Target, an Imm61 family immunity protein from Microbacteriaceae: MNAAVTVREALSGLVEFAALGGWQWAEPHGAAFSFMTGDPDDVCTVEDSGYVIRKHERGMVSRPVIRAARLADIEKFLSFRYGNAVRRGRGLPALWLADAPDAELGAEQNGFSASGTPADTRVSWTEPSGRQEVVLTYRSAGEWARYARFSAQEIRDSFLNPAGSPIFIPLSR

Starting binder, a nanobody: QVQLQESGGGLVQAGGSLRLSCAASGSDFKYAPLGWYRQAPGKQREFVAISFYVLRIYAGSVKGRFTISRDNAKNTVYLQMNSLEPEDTAVYYCNVQTRKGNYWGQGTQVTVSA

The site combined a helical stretch of the target, including Tyr138, Arg139 and Gly142, with a strand and loop running from Phe112 to Pro118. Target Trp96 and Leu97 lay alongside. The nanobody, numbered sequentially along its chain, approached mainly through CDR2, with help from CDR1, CDR3 and framework Phe47. Every structure and every effect on binding described here was computed, and none was measured. Each candidate was made from, and compared with, the best design so far, called the baseline.

The first candidate had proline in place of Phe52 and isoleucine in place of Tyr53, both in CDR2. The phenylalanine had packed on target Arg139 and Gly142, while the tyrosine touched Gly142 and Arg146 and hydrogen-bonded to the Leu97 backbone. Predicted affinity was lower. No reliable binding arrangement emerged, so neither substitution could be singled out.

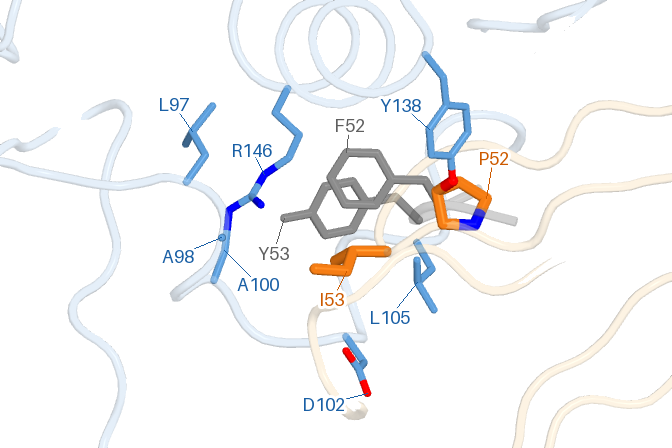
Proline and isoleucine in place of Phe52 and Tyr53 near target Leu97, Tyr138 and Arg146, with old side chains gray, new ones orange and target residues blue. In every panel, a dashed line is a polar contact in that particular model; the description keeps to bonds found in a majority of the models.

Tryptophan in place of Tyr53 changed only the residue that hydrogen-bonded to target Leu97. The score was essentially unchanged, and tyrosine stayed. The indole packed on target Trp96, Leu97, Gly142 and Arg146, perhaps making up for the lost hydrogen bond.

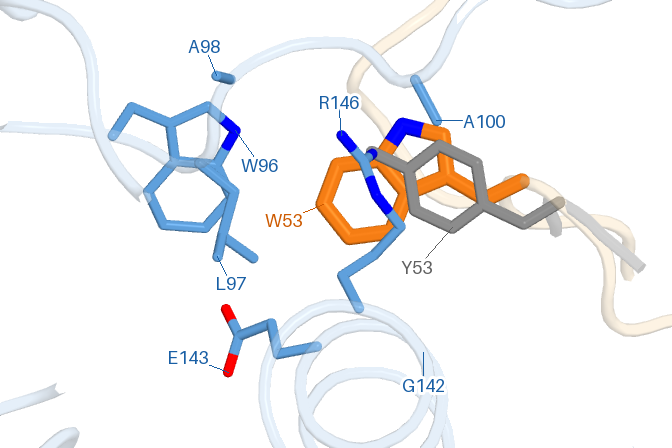
Tryptophan in place of Tyr53, with target Trp96, Leu97 and Arg146.

Next came leucine in place of Ile57, a CDR2 residue resting on target Ala114, Ser115, Thr121 and Tyr138. This was predicted to boost binding greatly, and it became the baseline. Leucine gave up Thr121 but reached the target loop at Gly116, Thr117 and Pro118. The two side chains are isomers, so shape was the likely cause: leucine branches farther from the backbone, which may have let it fill the space between that loop and Tyr138.

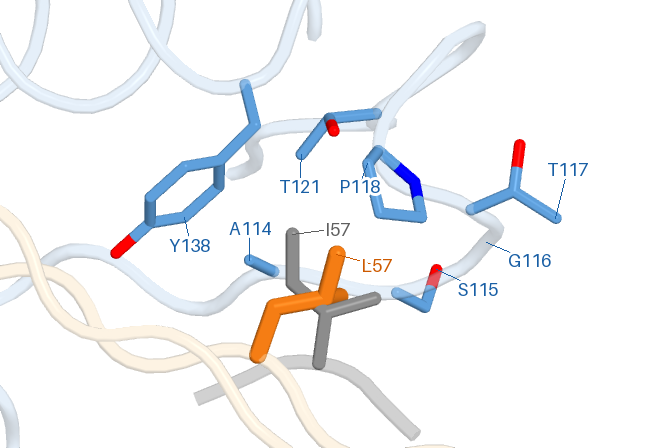
Leucine in place of Ile57, with target Ala114 through Pro118 and Tyr138.

In CDR1, leucine in place of Tyr31 removed a ring that lay against target Trp96 and Ile169. The calculation showed no real preference, and the baseline stood. Leucine kept Trp96 and traded Ile169 for Leu171, apparently an even exchange of nonpolar contacts.

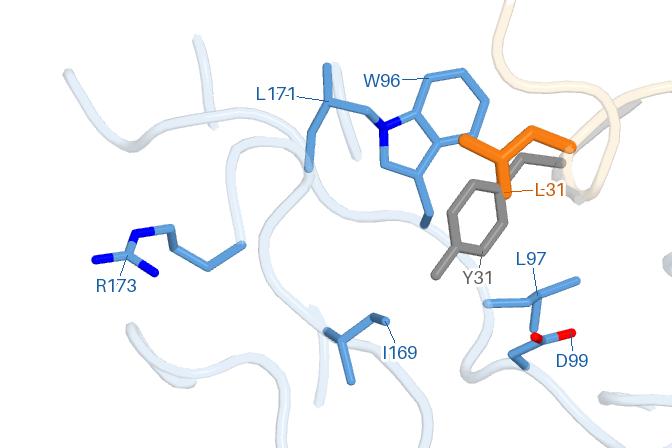
Leucine in place of Tyr31, with target Trp96, Ile169 and Leu171.

Threonine in place of Leu57 altered the side chain spanning target Ala114 through Pro118 and Tyr138. It was far inferior by the score. Threonine touched only Tyr138, and binder Pro33 lost its own contact with that ring. A short, polar side chain probably could not bridge to the strand and loop.

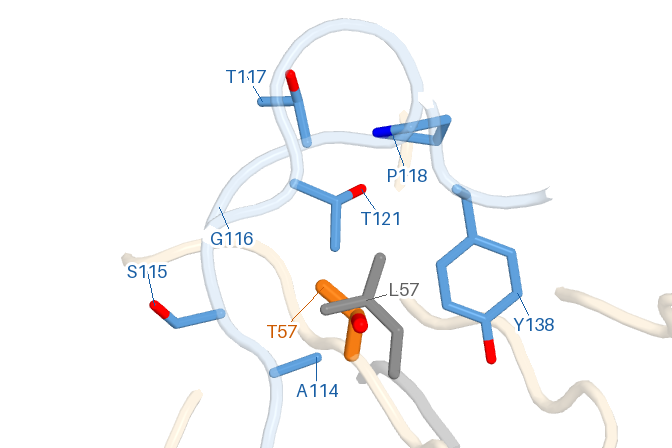
Threonine in place of Leu57, with target Ala114, Pro118 and Tyr138.

Another candidate carried tryptophan in place of Leu55. This CDR2 leucine nestled among target Phe112, Ala114, Tyr138, Ala141, Gly142 and Ala145, and its backbone hydrogen-bonded to Tyr138. The calculation strongly disfavored the substitution. Tryptophan reached Ala107 and Ser113 and hydrogen-bonded to the Phe112 backbone, but the nanobody shifted, and binder positions 50 and 55 lost their hydrogen bonds to Tyr138. The ring was probably too bulky to fit without displacing its neighbors.

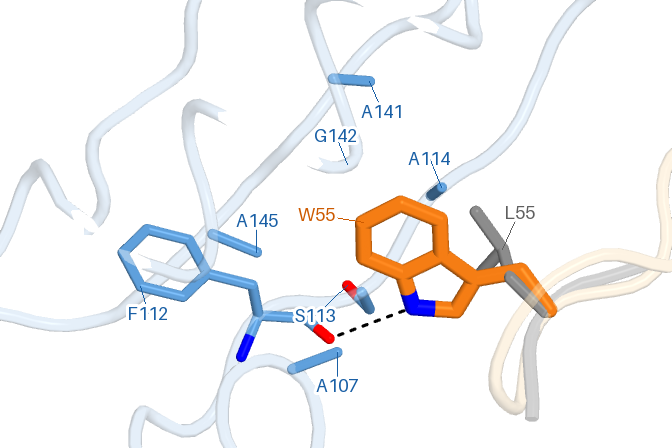
Tryptophan in place of Leu55, with target Phe112, Ala114 and Ala141 and the old binder laid onto the new pose.

With alanine in place of Phe52, the binder gave up a ring that now covered target Tyr138, Arg139, Gly142 and Glu143. Predicted affinity was much lower. Alanine retained a backbone hydrogen bond and packing with Tyr138 but nothing else, suggesting that covering the helix surface mattered.

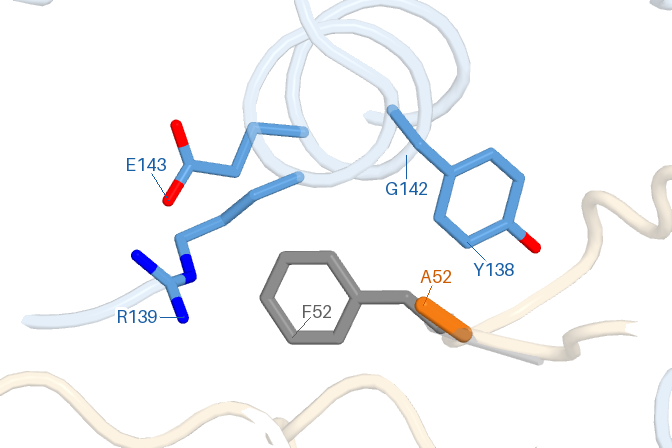
Alanine in place of Phe52, with target Tyr138, Arg139, Gly142 and Glu143.

Phenylalanine in place of Tyr31 was then paired with alanine in place of Leu57. The tyrosine had touched target Trp96 and Ile169, and the leucine the strand, loop and Tyr138. Together they were predicted to diminish binding sharply. Phe31 kept only Trp96, and Ala57 only Tyr138. The resemblance to threonine pointed toward position 57, although alanine was not tested alone.

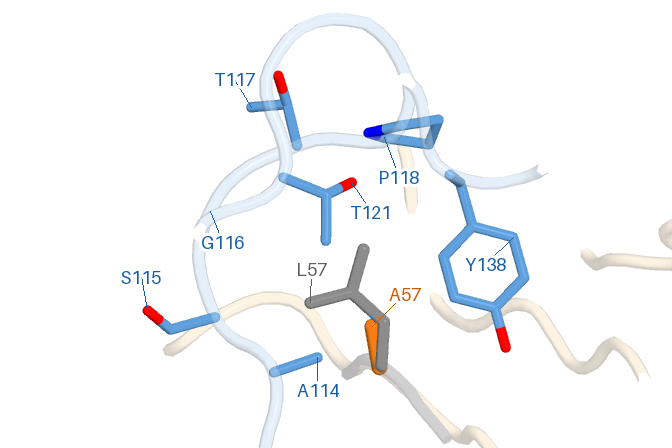
Alanine in place of Leu57, with target Ala114, Pro118 and Tyr138.

Glutamate in place of Tyr53 put a charge where the ring now packed on target Leu97, Glu143 and Arg146. This candidate was strongly disfavored by the calculation. Glutamate formed a salt bridge with Arg146 and touched Gly142, but left Leu97. The ion pair presumably could not repay the lost nonpolar packing and the cost of bringing an acid near target Glu143.

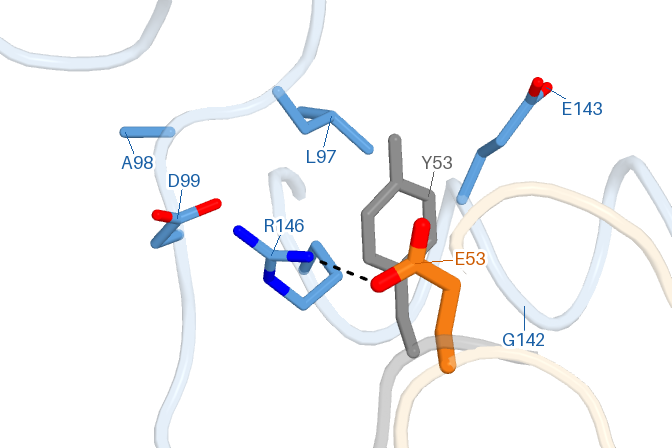
Glutamate in place of Tyr53, with target Leu97, Glu143 and Arg146.

Isoleucine in place of Leu55 came together with methionine in place of Arg56. The leucine had sat between the target's strand and helix, and the arginine against target Leu105. By the score, the pair was far inferior. Ile55 held only Ala114 and Ala141, losing the hydrogen bond to Tyr138, while Met56 merely grazed Ala114. A poorer fit at position 55 was plausible, but the loss of arginine could also have contributed.

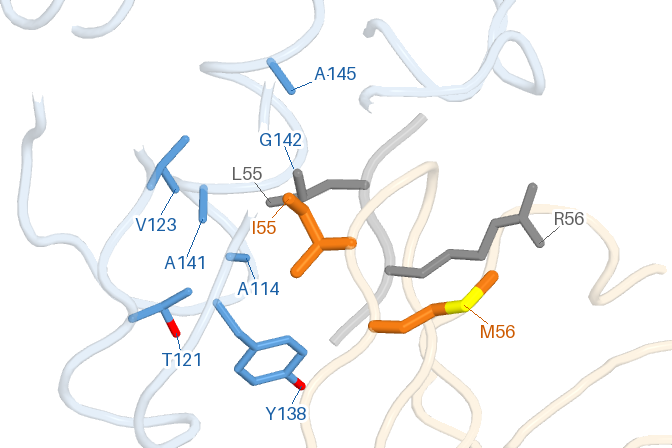
Isoleucine and methionine in place of Leu55 and Arg56, with target Ala114, Tyr138 and Ala141.

Leucine in place of Tyr58 changed a CDR2 residue that only brushed target Gly116. Predicted affinity hardly moved, and the substitution was not kept. Leucine made no lasting target contact, consistent with a position at the edge of the interface.

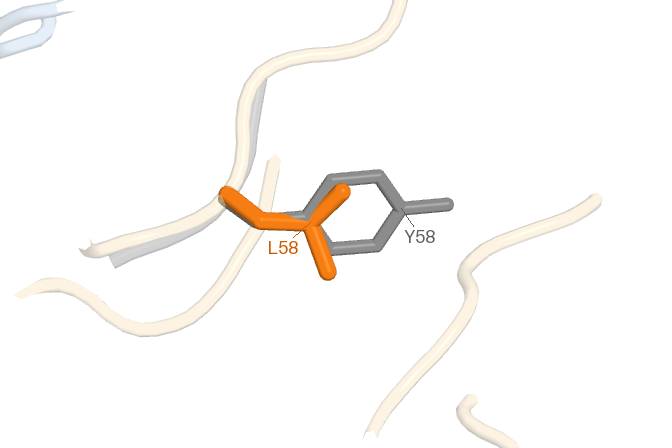
Leucine in place of Tyr58, with no target residue close enough to be drawn.

The next candidate had leucine in place of both Ile50 and Tyr53 in CDR2. The isoleucine had packed on and hydrogen-bonded to target Tyr138, and the tyrosine lay on Leu97, Glu143 and Arg146. The calculation favored the pair, which entered the baseline. Leu50 kept its hold on Tyr138 and added Pro118, while Leu53 retained Glu143 and Arg146. The backbone of binder Ser51 also gained a hydrogen bond to Tyr138. A closer fit around that ring may have helped, though neither substitution could be credited separately.

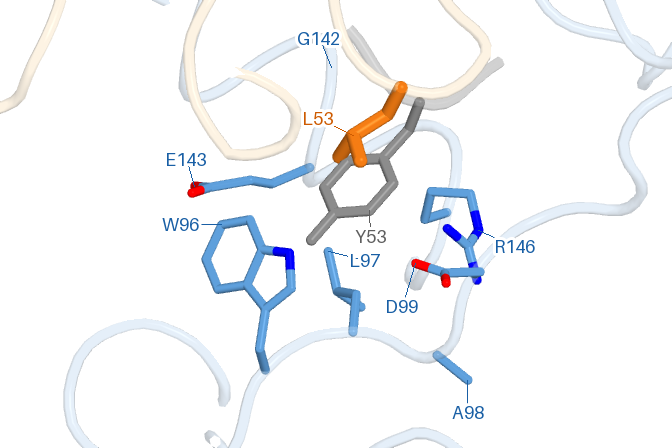
Leucine in place of Tyr53, with target Leu97, Glu143 and Arg146.

Phenylalanine in place of both Leu50 and Leu53 enlarged the side chains touching target Pro118 and Tyr138, and Glu143 and Arg146, respectively. Predicted affinity was lower. Phe50 kept the same partners and Phe53 exchanged Glu143 for Leu97, while binder Lys30 lost a salt bridge to target Asp99. The added bulk may have unsettled neighboring contacts, but which ring was responsible remained unclear.

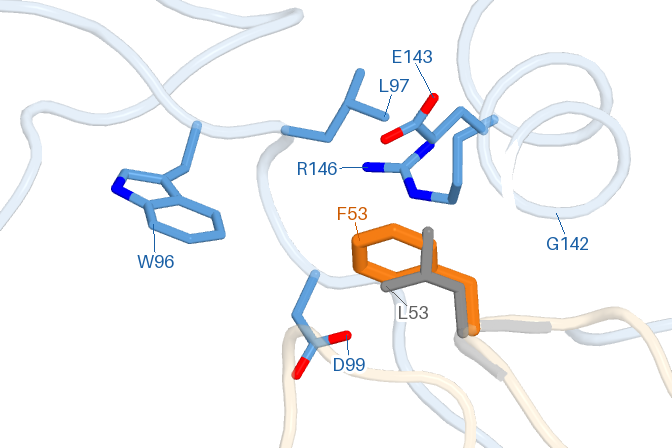
Phenylalanine in place of Leu53, with target Leu97, Glu143 and Arg146.

Asparagine in place of Tyr31 altered a residue that now packed on target Trp96 and hydrogen-bonded through its backbone to Arg139. The candidate scored level with the baseline and was set aside. Asparagine preserved both interactions and added Ala98, so the aromatic ring seemed dispensable.

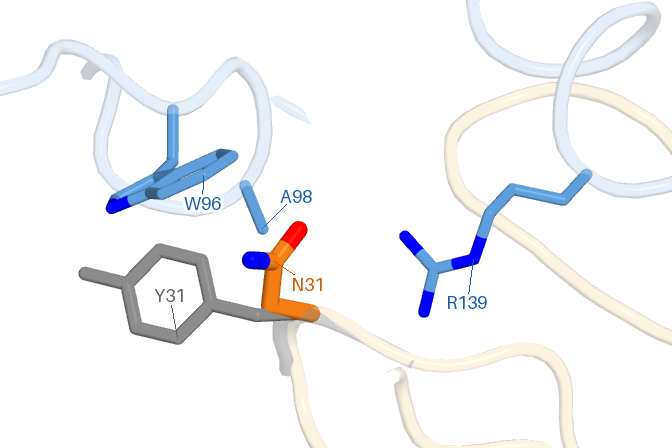
Asparagine in place of Tyr31, with target Trp96, Ala98 and Arg139.

Arginine in place of Tyr31 was combined with tyrosine in place of Arg99, in CDR3. Tyr31 had contacted target Trp96 and Arg139, while Arg99 formed a salt bridge with target Glu143 and lay against the like-charged Arg139. Predicted binding stayed about the same, and neither was adopted. Arg31 kept the old contacts and added Leu171, and Tyr99 packed on Arg139. Removing an attraction and a repulsion together may have balanced out.

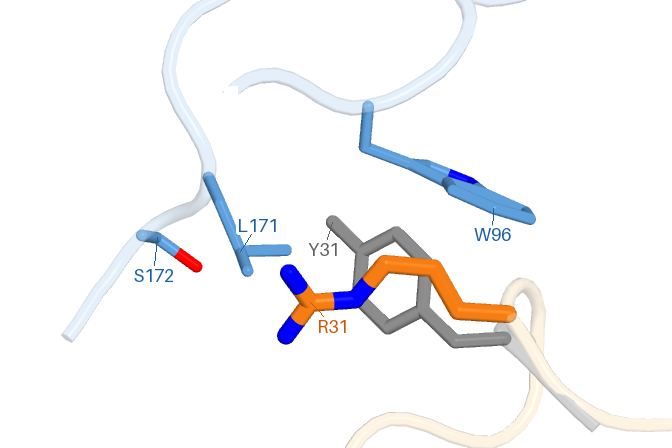
Arginine in place of Tyr31, with target Trp96, Leu171 and Ser172.

Alanine in place of Tyr31 reduced the side chain on target Trp96 to a methyl group. The calculation was indifferent, so tyrosine remained. Alanine made only faint contact with target Ala98 and Arg139, and the salt bridge from binder Lys30 disappeared. These CDR1 contacts apparently contributed little.

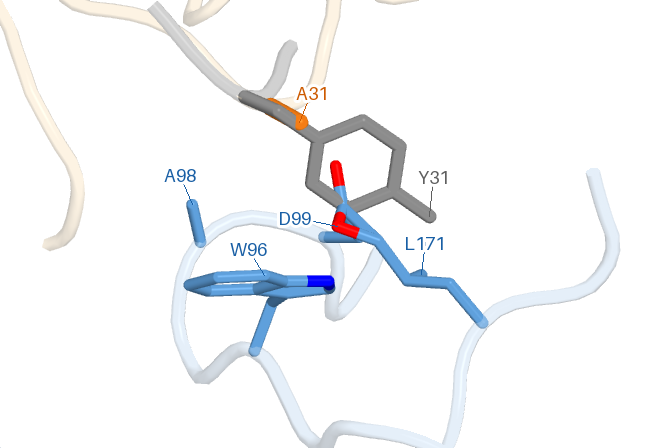
Alanine in place of Tyr31, with target Trp96, Ala98 and Asp99.

Isoleucine in place of Leu57 restored the starting residue where leucine now touched target Ala114, Ser115, Thr117, Pro118, Thr121 and Tyr138. Predicted affinity was far lower. Isoleucine kept only Ser115, Thr121 and Tyr138, and binder Ser51 lost its hydrogen bond. This supported the inference that leucine's reach toward the target loop mattered.

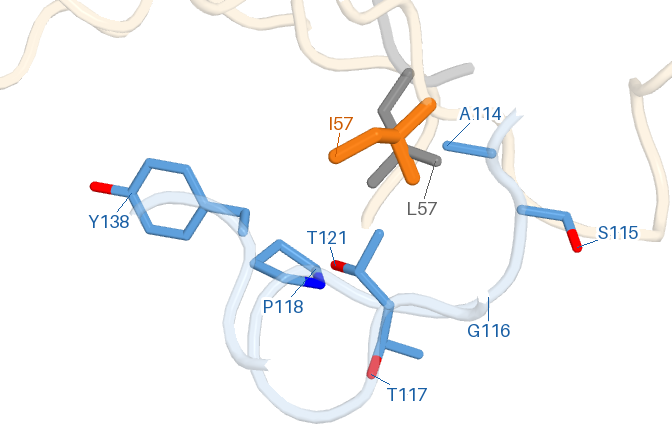
Isoleucine in place of Leu57, with target Ala114, Thr117, Pro118 and Tyr138.

Glycine in place of Val54 removed a CDR2 side chain that packed on target Arg146, at a position making backbone hydrogen bonds with Gly106 and Ala107. It was superior by the score and became the baseline. The glycine backbone hydrogen-bonded to target Glu104. Binder Arg56 gained a salt bridge and a backbone hydrogen bond to target Glu108, and binder Leu55 added Ser113. Glycine allows backbone angles that valine resists, which probably let CDR2 settle against these acidic residues.

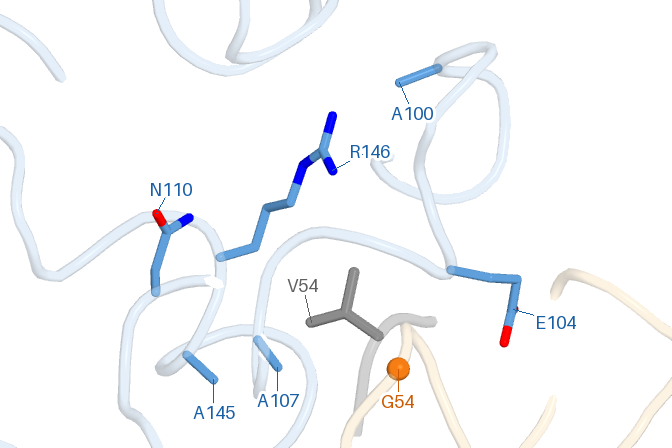
Glycine in place of Val54, with target Glu104, Ala107 and Arg146.

That candidate was the best overall. It carried leucine in place of Ile50, Tyr53 and Ile57, and glycine in place of Val54. Its interface was modelled with confidence, and its predicted affinity was far higher than that of the starting nanobody.

Final design: QVQLQESGGGLVQAGGSLRLSCAASGSDFKYAPLGWYRQAPGKQREFVALSFLGLRLYAGSVKGRFTISRDNAKNTVYLQMNSLEPEDTAVYYCNVQTRKGNYWGQGTQVTVSA

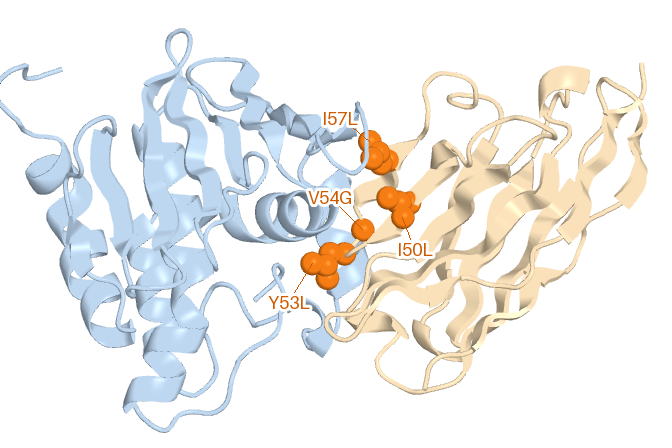
The whole final complex, with the target pale blue, the binder pale orange and the side chains that differ from the start as orange spheres.

Against this target, the predictions favored a closely fitted, largely nonpolar CDR2 gathered around target Tyr138, with backbone hydrogen bonds to that residue. The clearest preference was for leucine at binder position 57, reaching the target's Thr117 and Pro118. Phe52 covering the helix and Leu55 between helix and strand also appeared to carry the interface. Leucines at positions 50 and 53 were favored as a pair, and glycine at 54 was favored, with Arg56 then meeting target Glu108. Binder positions 31 and 58 tolerated change without predicted gain. The calculations argued against short or beta-branched side chains at 57, tryptophan at 55, alanine at 52 and glutamate at 53, and against the combinations of Pro52 with Ile53, Ile55 with Met56, and Phe50 with Phe53.